# Side-chain swaps in a nanobody against an archease domain

The starting design is a nanobody (VHH) that sits along an exposed strand of an archease domain-containing protein from candidate-phyla bacteria. All structures here are predicted, and every change in binding is computed from them rather than measured.

Target sequence: MYKYHILPHTADVRLKVSGKNLNELFEAALAGMNEIIKPGFCAKKTKPEYTQPVALEARNVTELLVGFLSEVLALSHEKKCIFCEVRFLEFLPTKLSAELRGSAQTSFEEDIKAVTYHEAEVRQNPDASWKTVLVFDI

Starting nanobody: EVQLVESGGGLVQAGGSLGLSCSASGLTISNKAMGWYRQAPGKQREFVARIYTGGDTDYADTVKGRFTISRDNAKNTVYLQMNSLKPEDTAVYYCSSIVNPKTQYWGQGTLVTVSS

In silico complex, binder last:
Amino acid sequence: MYKYHILPHTADVRLKVSGKNLNELFEAALAGMNEIIKPGFCAKKTKPEYTQPVALEARNVTELLVGFLSEVLALSHEKKCIFCEVRFLEFLPTKLSAELRGSAQTSFEEDIKAVTYHEAEVRQNPDASWKTVLVFDI
Amino acid sequence: EVQLVESGGGLVQAGGSLGLSCSASGLTISNKAMGWYRQAPGKQREFVARIYTGGDTDYADTVKGRFTISRDNAKNTVYLQMNSLKPEDTAVYYCSSIVNPKTQYWGQGTLVTVSS
Repeated sequence: MYKYHILPHTADVRLKVSGKNLNELFEAALAGMNEIIKPGFCAKKTKPEYTQPVALEARNVTELLVGFLSEVLALSHEKKCIFCEVRFLEFLPTKLSAELRGSAQTSFEEDIKAVTYHEAEVRQNPDASWKTVLVFDI
Repeated sequence: EVQLVESGGGLVQAGGSLGLSCSASGLTISNKAMGWYRQAPGKQREFVARIYTGGDTDYADTVKGRFTISRDNAKNTVYLQMNSLKPEDTAVYYCSSIVNPKTQYWGQGTLVTVSS
């Protein structure tokens, strides 16, 4: 009598981001996520065609970042856009309101299934800069 | 209580320059977008300039290259430097803060008159 088990295998992408302040950390995370979705697209500096408002609250800055990226990801699929730029109207560690600026895109190189909380922990370094790791489920 | 108080308005000749200030109390400008709007007699209030929390700026096409928005977070103050003024710039200038999609605070305004 023999046994076998097919184990699940999920491809994940890990992203390390930093910024000298929280605004830059969130911008770095957005840029990194977009680089996974379509490498090189945002580096072209294509003039944005669309502005999309976004607002959210969270219990802490880590949840705010993951929530922000999750909302951008959902909007990117819904609007068929890559939002390379963000303009923060209000920005606190637990609350943000922003305008996403993006360009139409009908194909993505990678379909991110989720922005996960795995390894996500926004921390301030001794030099007052900010960092985290983000894990994307692909 | 949130207050935005504009100052620096006055009479200036065409081609001249004028600096406006907006002092904020009851809110912290460093975590909010701040802006300037203007209203000429008989016209609707129109956008002039905005500065975002990250430091990016937007300008109305009619003022690009002539006006500069800036902020001093330590003084809780927003500025509008207006150069190469034209009679068409004559208006009441309002400072504004956008807190969220529903909430926007306004100052009382300061009059700028540009004579030909």

Numbering is sequential along each chain, not by an antibody scheme. Binder Asn31 and Ala33 in CDR1 and Thr53 in CDR2 form backbone hydrogen bonds with target Phe91, Leu89 and Phe88, respectively. Binder Tyr52 lies across the same strand. Around this core, binder Lys32, Asp56 and Asp58 make salt bridges to target Glu90, Arg87 and Arg101.

Each step modifies the current lead, meaning the best design so far.

## Step 1: D56Q+D58N

Predicted affinity following D56Q+D58N turns out far lower. Both CDR2 acids become neutral amides, which cannot form salt bridges with target Arg87 and Arg101, and no reliable pose remains. Lost charge pairing is the likely cause, and the starting design stays.

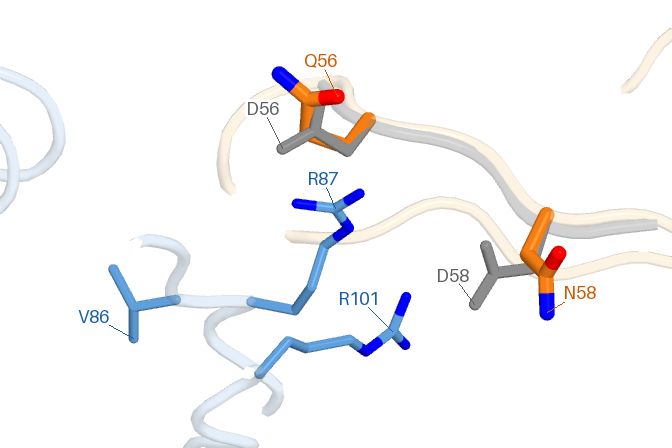
D56Q+D58N overlaid on the earlier pose, with old side chains gray, new ones orange, and target Val86, Arg87 and Arg101 blue. In every panel, a dashed line is a polar contact in that particular model; only those that persist from model to model count as bonds in the text.

## Step 2: K32H+D56E

With K32H+D56E, modelled binding improves, making this the current lead. Binder His32 rests against target Glu90 in place of lysine's salt bridge. Binder Glu56 also loses its bridge, though it still touches target Arg87 and stays near the like-charged Glu27. In CDR3, Pro101 gains contact with target Ser97. These contacts do not readily explain the gain.

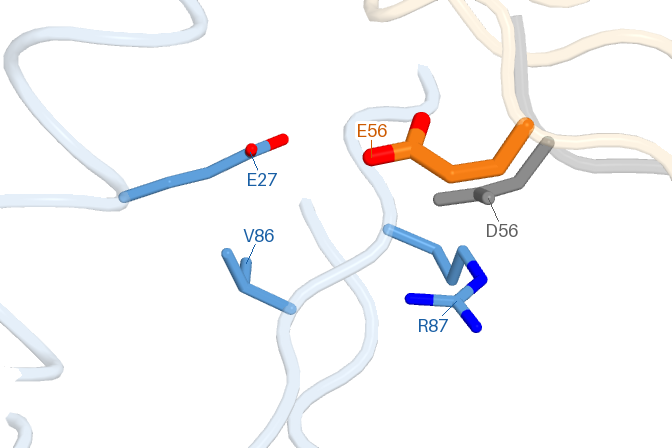
D56E beside target Glu27, Val86 and Arg87.

## Step 3: N31V+P101T

The takeaway for N31V+P101T is that computed binding deteriorates sharply. In the current lead, Asn31 bonds to the backbone of target Phe91 and touches Leu92, while binder Pro101 meets target Ser97. The variant cannot be placed with confidence, perhaps because branching at 31 or losing proline's rigidity reshapes a loop.

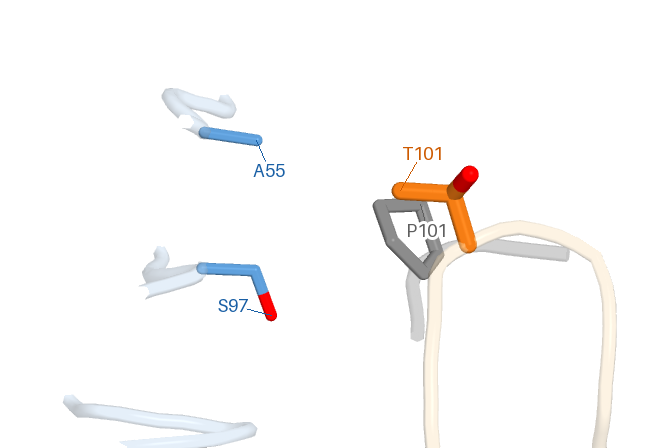
P101T overlaid on the earlier pose, with target Ala55 and Ser97.

## Step 4: Y52F+Q104E

The Y52F+Q104E variant is predicted to bind more strongly and becomes the current lead. Binder Phe52 keeps the ring against target Arg87, Phe88 and Leu89 but gives up hydrogen bonds to Glu99 and Arg101, suggesting that the hydroxyl is dispensable. CDR3 position 104 has no lasting target contact before or after. Neither swap can be credited alone.

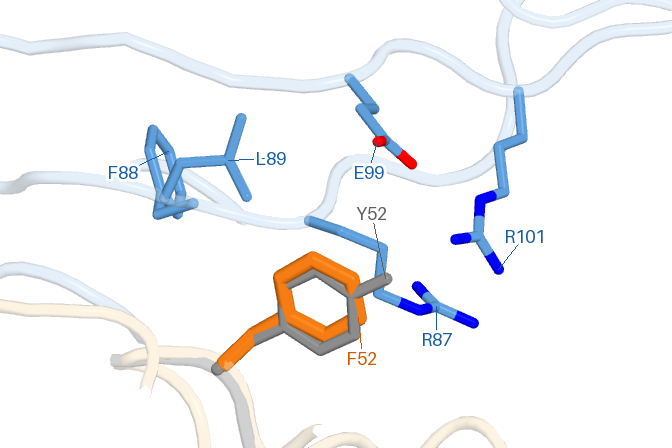
Y52F with target Arg87, Phe88, Leu89, Glu99 and Arg101.

## Step 5: N31G+F52L

Carrying N31G+F52L, the binder is expected to attach far less firmly. Glycine removes the side chain that touches target Leu92, and leucine replaces the flat ring covering target Arg87 through Leu89. No convincing pose emerges, which could reflect a looser CDR1, poorer packing or both.

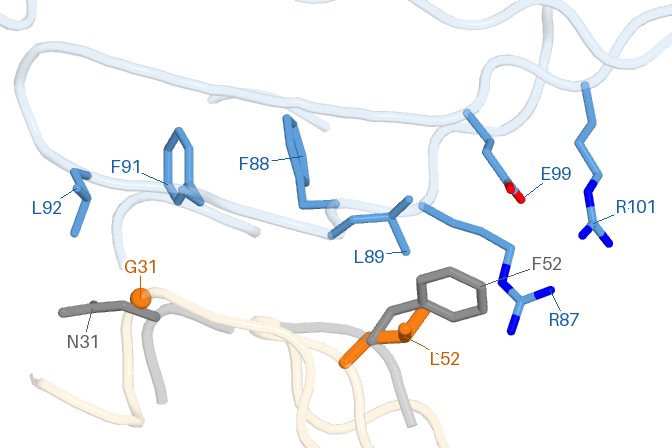
N31G+F52L with target Arg87, Phe88, Leu89, Phe91 and Leu92.

## Step 6: T53V+N100S

Computed affinity following T53V+N100S is about unchanged, so neither swap is kept. Binder Val53, similar in shape to threonine, preserves the backbone bond to target Phe88 and the packing against Phe88, Glu90 and Phe91. Binder positions 53 and 54 lose their hydrogen bonds to target Asn23. New packing may compensate, as Val53 now touches that residue and binder Phe52 reaches target Glu99. In CDR3, Asn100 only grazes target Glu90 and Lys95, and serine makes no lasting contact.

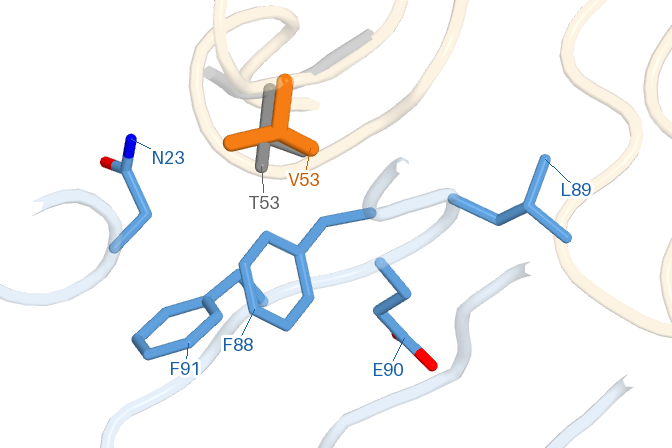
T53V among target Asn23, Phe88, Glu90 and Phe91.

## Step 7: F52G+E56N

With F52G+E56N, predicted binding falls far below that of the current lead. Glycine strips away the ring lying on the target strand, while asparagine shortens and neutralizes the side chain beside target Arg87. The nanobody finds no dependable placement, plausibly because CDR2 has lost so much packing surface.

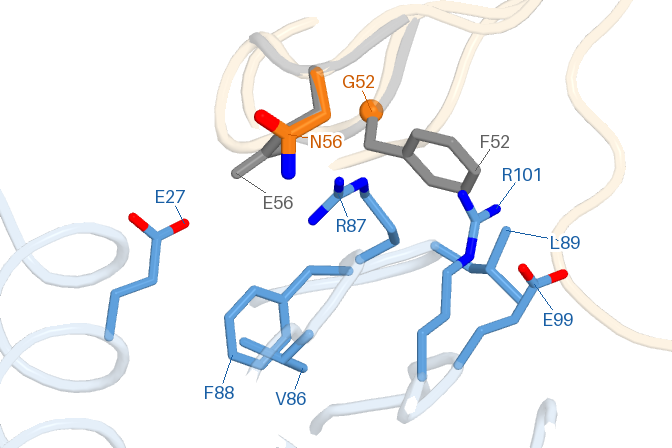
F52G+E56N overlaid on the earlier pose, with target Glu27, Arg87, Phe88 and Leu89.

## Step 8: G54L+P101E

For G54L+P101E, the upshot is a large loss of modelled binding. In the current lead, the backbone of CDR2 Gly54 bonds to target Asn23, and CDR3 Pro101 touches target Ser97. The variant's pose is uncertain. Leucine may crowd the CDR2 turn, though the proline swap could also matter.

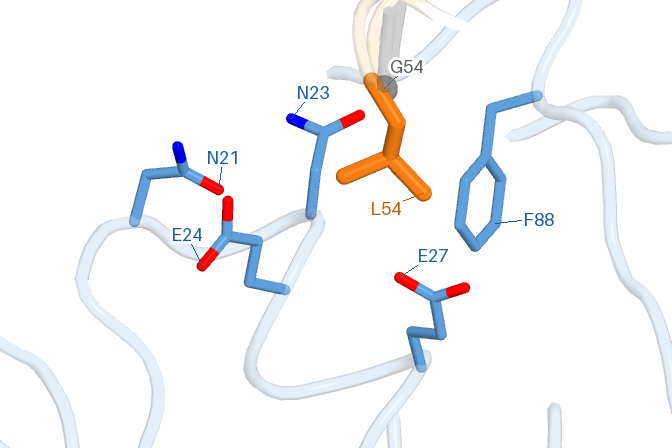
G54L near target Asn21, Asn23, Glu24 and Glu27.

## Step 9: F52M+G54N

The F52M+G54N variant is expected to bind far more weakly than the current lead. Binder Met52 touches target Arg87 but misses Phe88 and Leu89. Binder Thr53 loses its backbone bond to target Phe88, and binder Glu56 leaves target Arg87, which pairs with binder Asp58. The new Asn54 rests on target Asn23 and hydrogen-bonds to Glu27, apparently too little to offset the disturbed strand contacts.

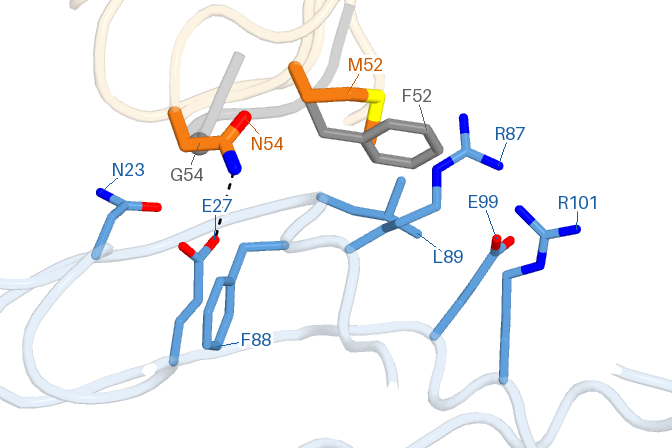
F52M+G54N with target Asn23, Glu27, Arg87, Phe88 and Leu89.

## Step 10: G54A+D58F

Carrying G54A+D58F, the binder is predicted to hold on much less firmly. Alanine adds a methyl group where the loop bonds to target Asn23, and phenylalanine removes the acid paired with target Arg101. Either could account for the lack of a trustworthy pose.

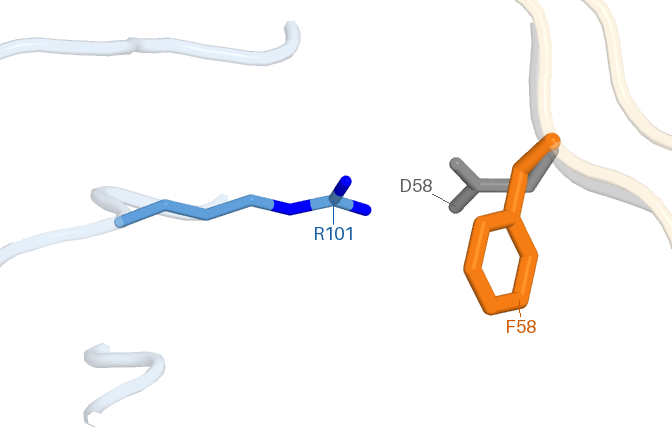
D58F overlaid on the earlier pose, beside target Arg101.

## Step 11: G54R+V99I

Modelled affinity following G54R+V99I turns out far lower. Binder Arg54 trades glycine's backbone bond to target Asn23 for packing there and a salt bridge to Glu24. In CDR3, where valine only brushes target Glu90, Ile99 packs against it and makes a backbone bond to target Ser97. Binder Arg50 and Phe52 also reach target Glu99.

However, binder Phe52 loses target Phe88, and binder Thr53 loses target Glu90 and Phe91. That central packing seems to matter more than the added contacts.

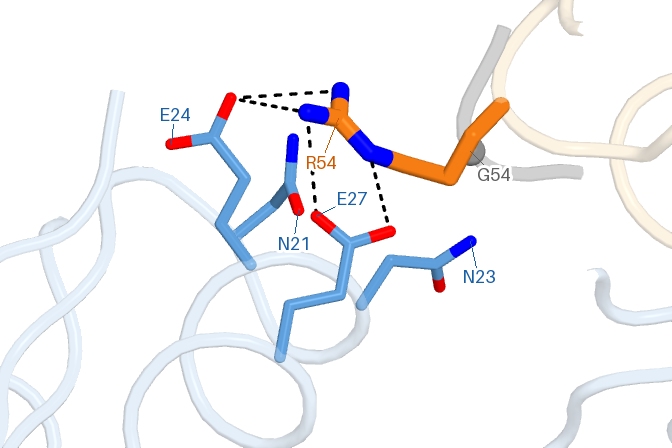
G54R near target Asn21, Asn23, Glu24 and Glu27.

## Step 12: T53F+E56D

With T53F+E56D, computed binding drops steeply against the current lead, and no clear pose is found. The starting design accommodates Asp56 beside target Arg87, so suspicion falls on binder Phe53. Its ring is probably too large for threonine's place among target Asn23, Phe88, Glu90 and Phe91.

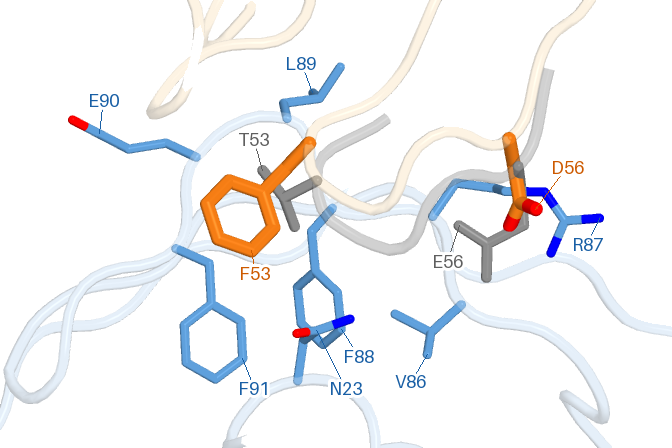
T53F+E56D with target Asn23, Arg87, Phe88, Glu90 and Phe91.

## Step 13: E56A+D58N

The takeaway for E56A+D58N is much weaker predicted binding. Alanine trims the side chain lying against target Arg87, asparagine removes the charge facing target Arg101, and the nanobody has no settled placement. As in step 1, neutralizing both CDR2 acids appears costly.

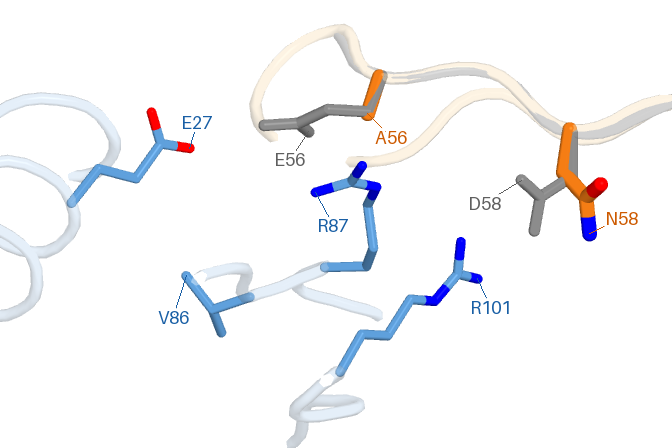
E56A+D58N overlaid on the earlier pose, with target Glu27, Arg87 and Arg101.

## Step 14: A33W+P101K

The A33W+P101K variant is expected to show far weaker binding than the current lead. Binder Ala33 sits against target Leu89 with their backbones bonded, probably leaving little room for tryptophan. Lysine also replaces the proline touching target Ser97, so the absence of a credible pose cannot be pinned on one swap.

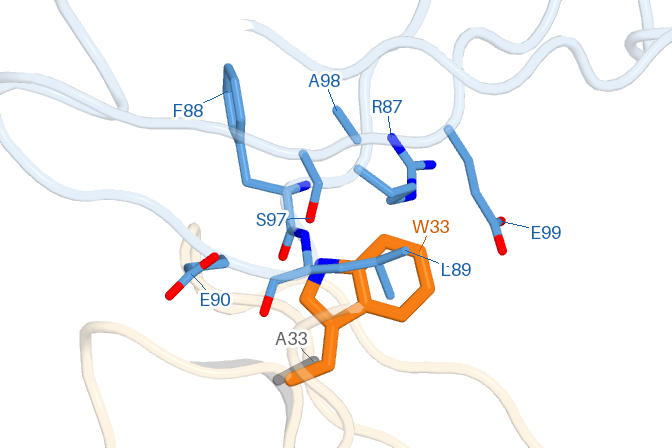
A33W with target Leu89, Glu90, Ser97 and Glu99.

## Step 15: N31S+N100S

Carrying N31S+N100S, the binder is predicted to attach more firmly, and both swaps are kept. Binder Ser31 retains the backbone bond to target Phe91 but no longer touches Leu92. Binder Ser100 drops asparagine's faint contacts with target Glu90 and Lys95.

Elsewhere, binder His32 gains a hydrogen bond to target Glu90, and binder Arg50 forms a salt bridge with target Glu99, though near the like-charged Arg101. The smaller side chains may let the loops settle better. N100S also appears in the neutral step 6, but neither swap is tested alone.

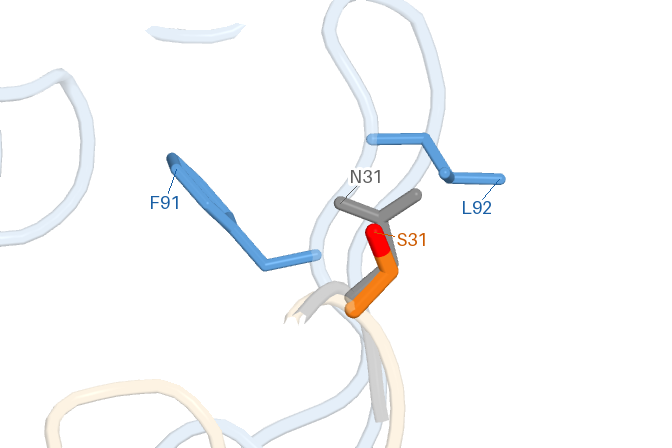
N31S beside target Phe91 and Leu92.

## The resulting design

The best design comes from step 15 and carries N31S+K32H+Y52F+D56E+N100S+Q104E. Its predicted binding is far better than that of the starting design, and its interface is modelled with confidence.

Final nanobody: EVQLVESGGGLVQAGGSLGLSCSASGLTISSHAMGWYRQAPGKQREFVARIFTGGETDYADTVKGRFTISRDNAKNTVYLQMNSLKPEDTAVYYCSSIVSPKTEYWGQGTLVTVSS

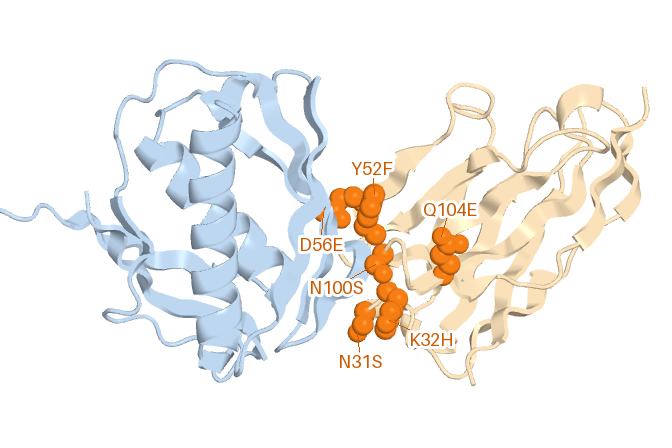
The whole final complex, with the target pale blue, the binder pale orange and side chains that differ from the start as orange spheres.

## What this target wants from a binder

The predictions favor backbone pairing of binder positions 31, 33 and 53 with target Phe91, Leu89 and Phe88. Compact side chains suit these positions: serine at 31, alanine at 33, and threonine or valine at 53. Alongside them, the favored binder has an aromatic ring at 52, glycine at 54, histidine at 32 facing target Glu90, and acids at 56 and 58 facing target Arg87 and Arg101. Binder Arg50 adds a salt bridge to target Glu99, and binder Val99 packs against target Leu89 and Glu90.

The predictions disfavor neutralizing both acids, removing the ring at 52, adding bulk at 33, 53 or 54, and replacing binder Pro101, although each warning rests on paired swaps. Extra contacts at the rim do not appear to repay lost packing on the central strand.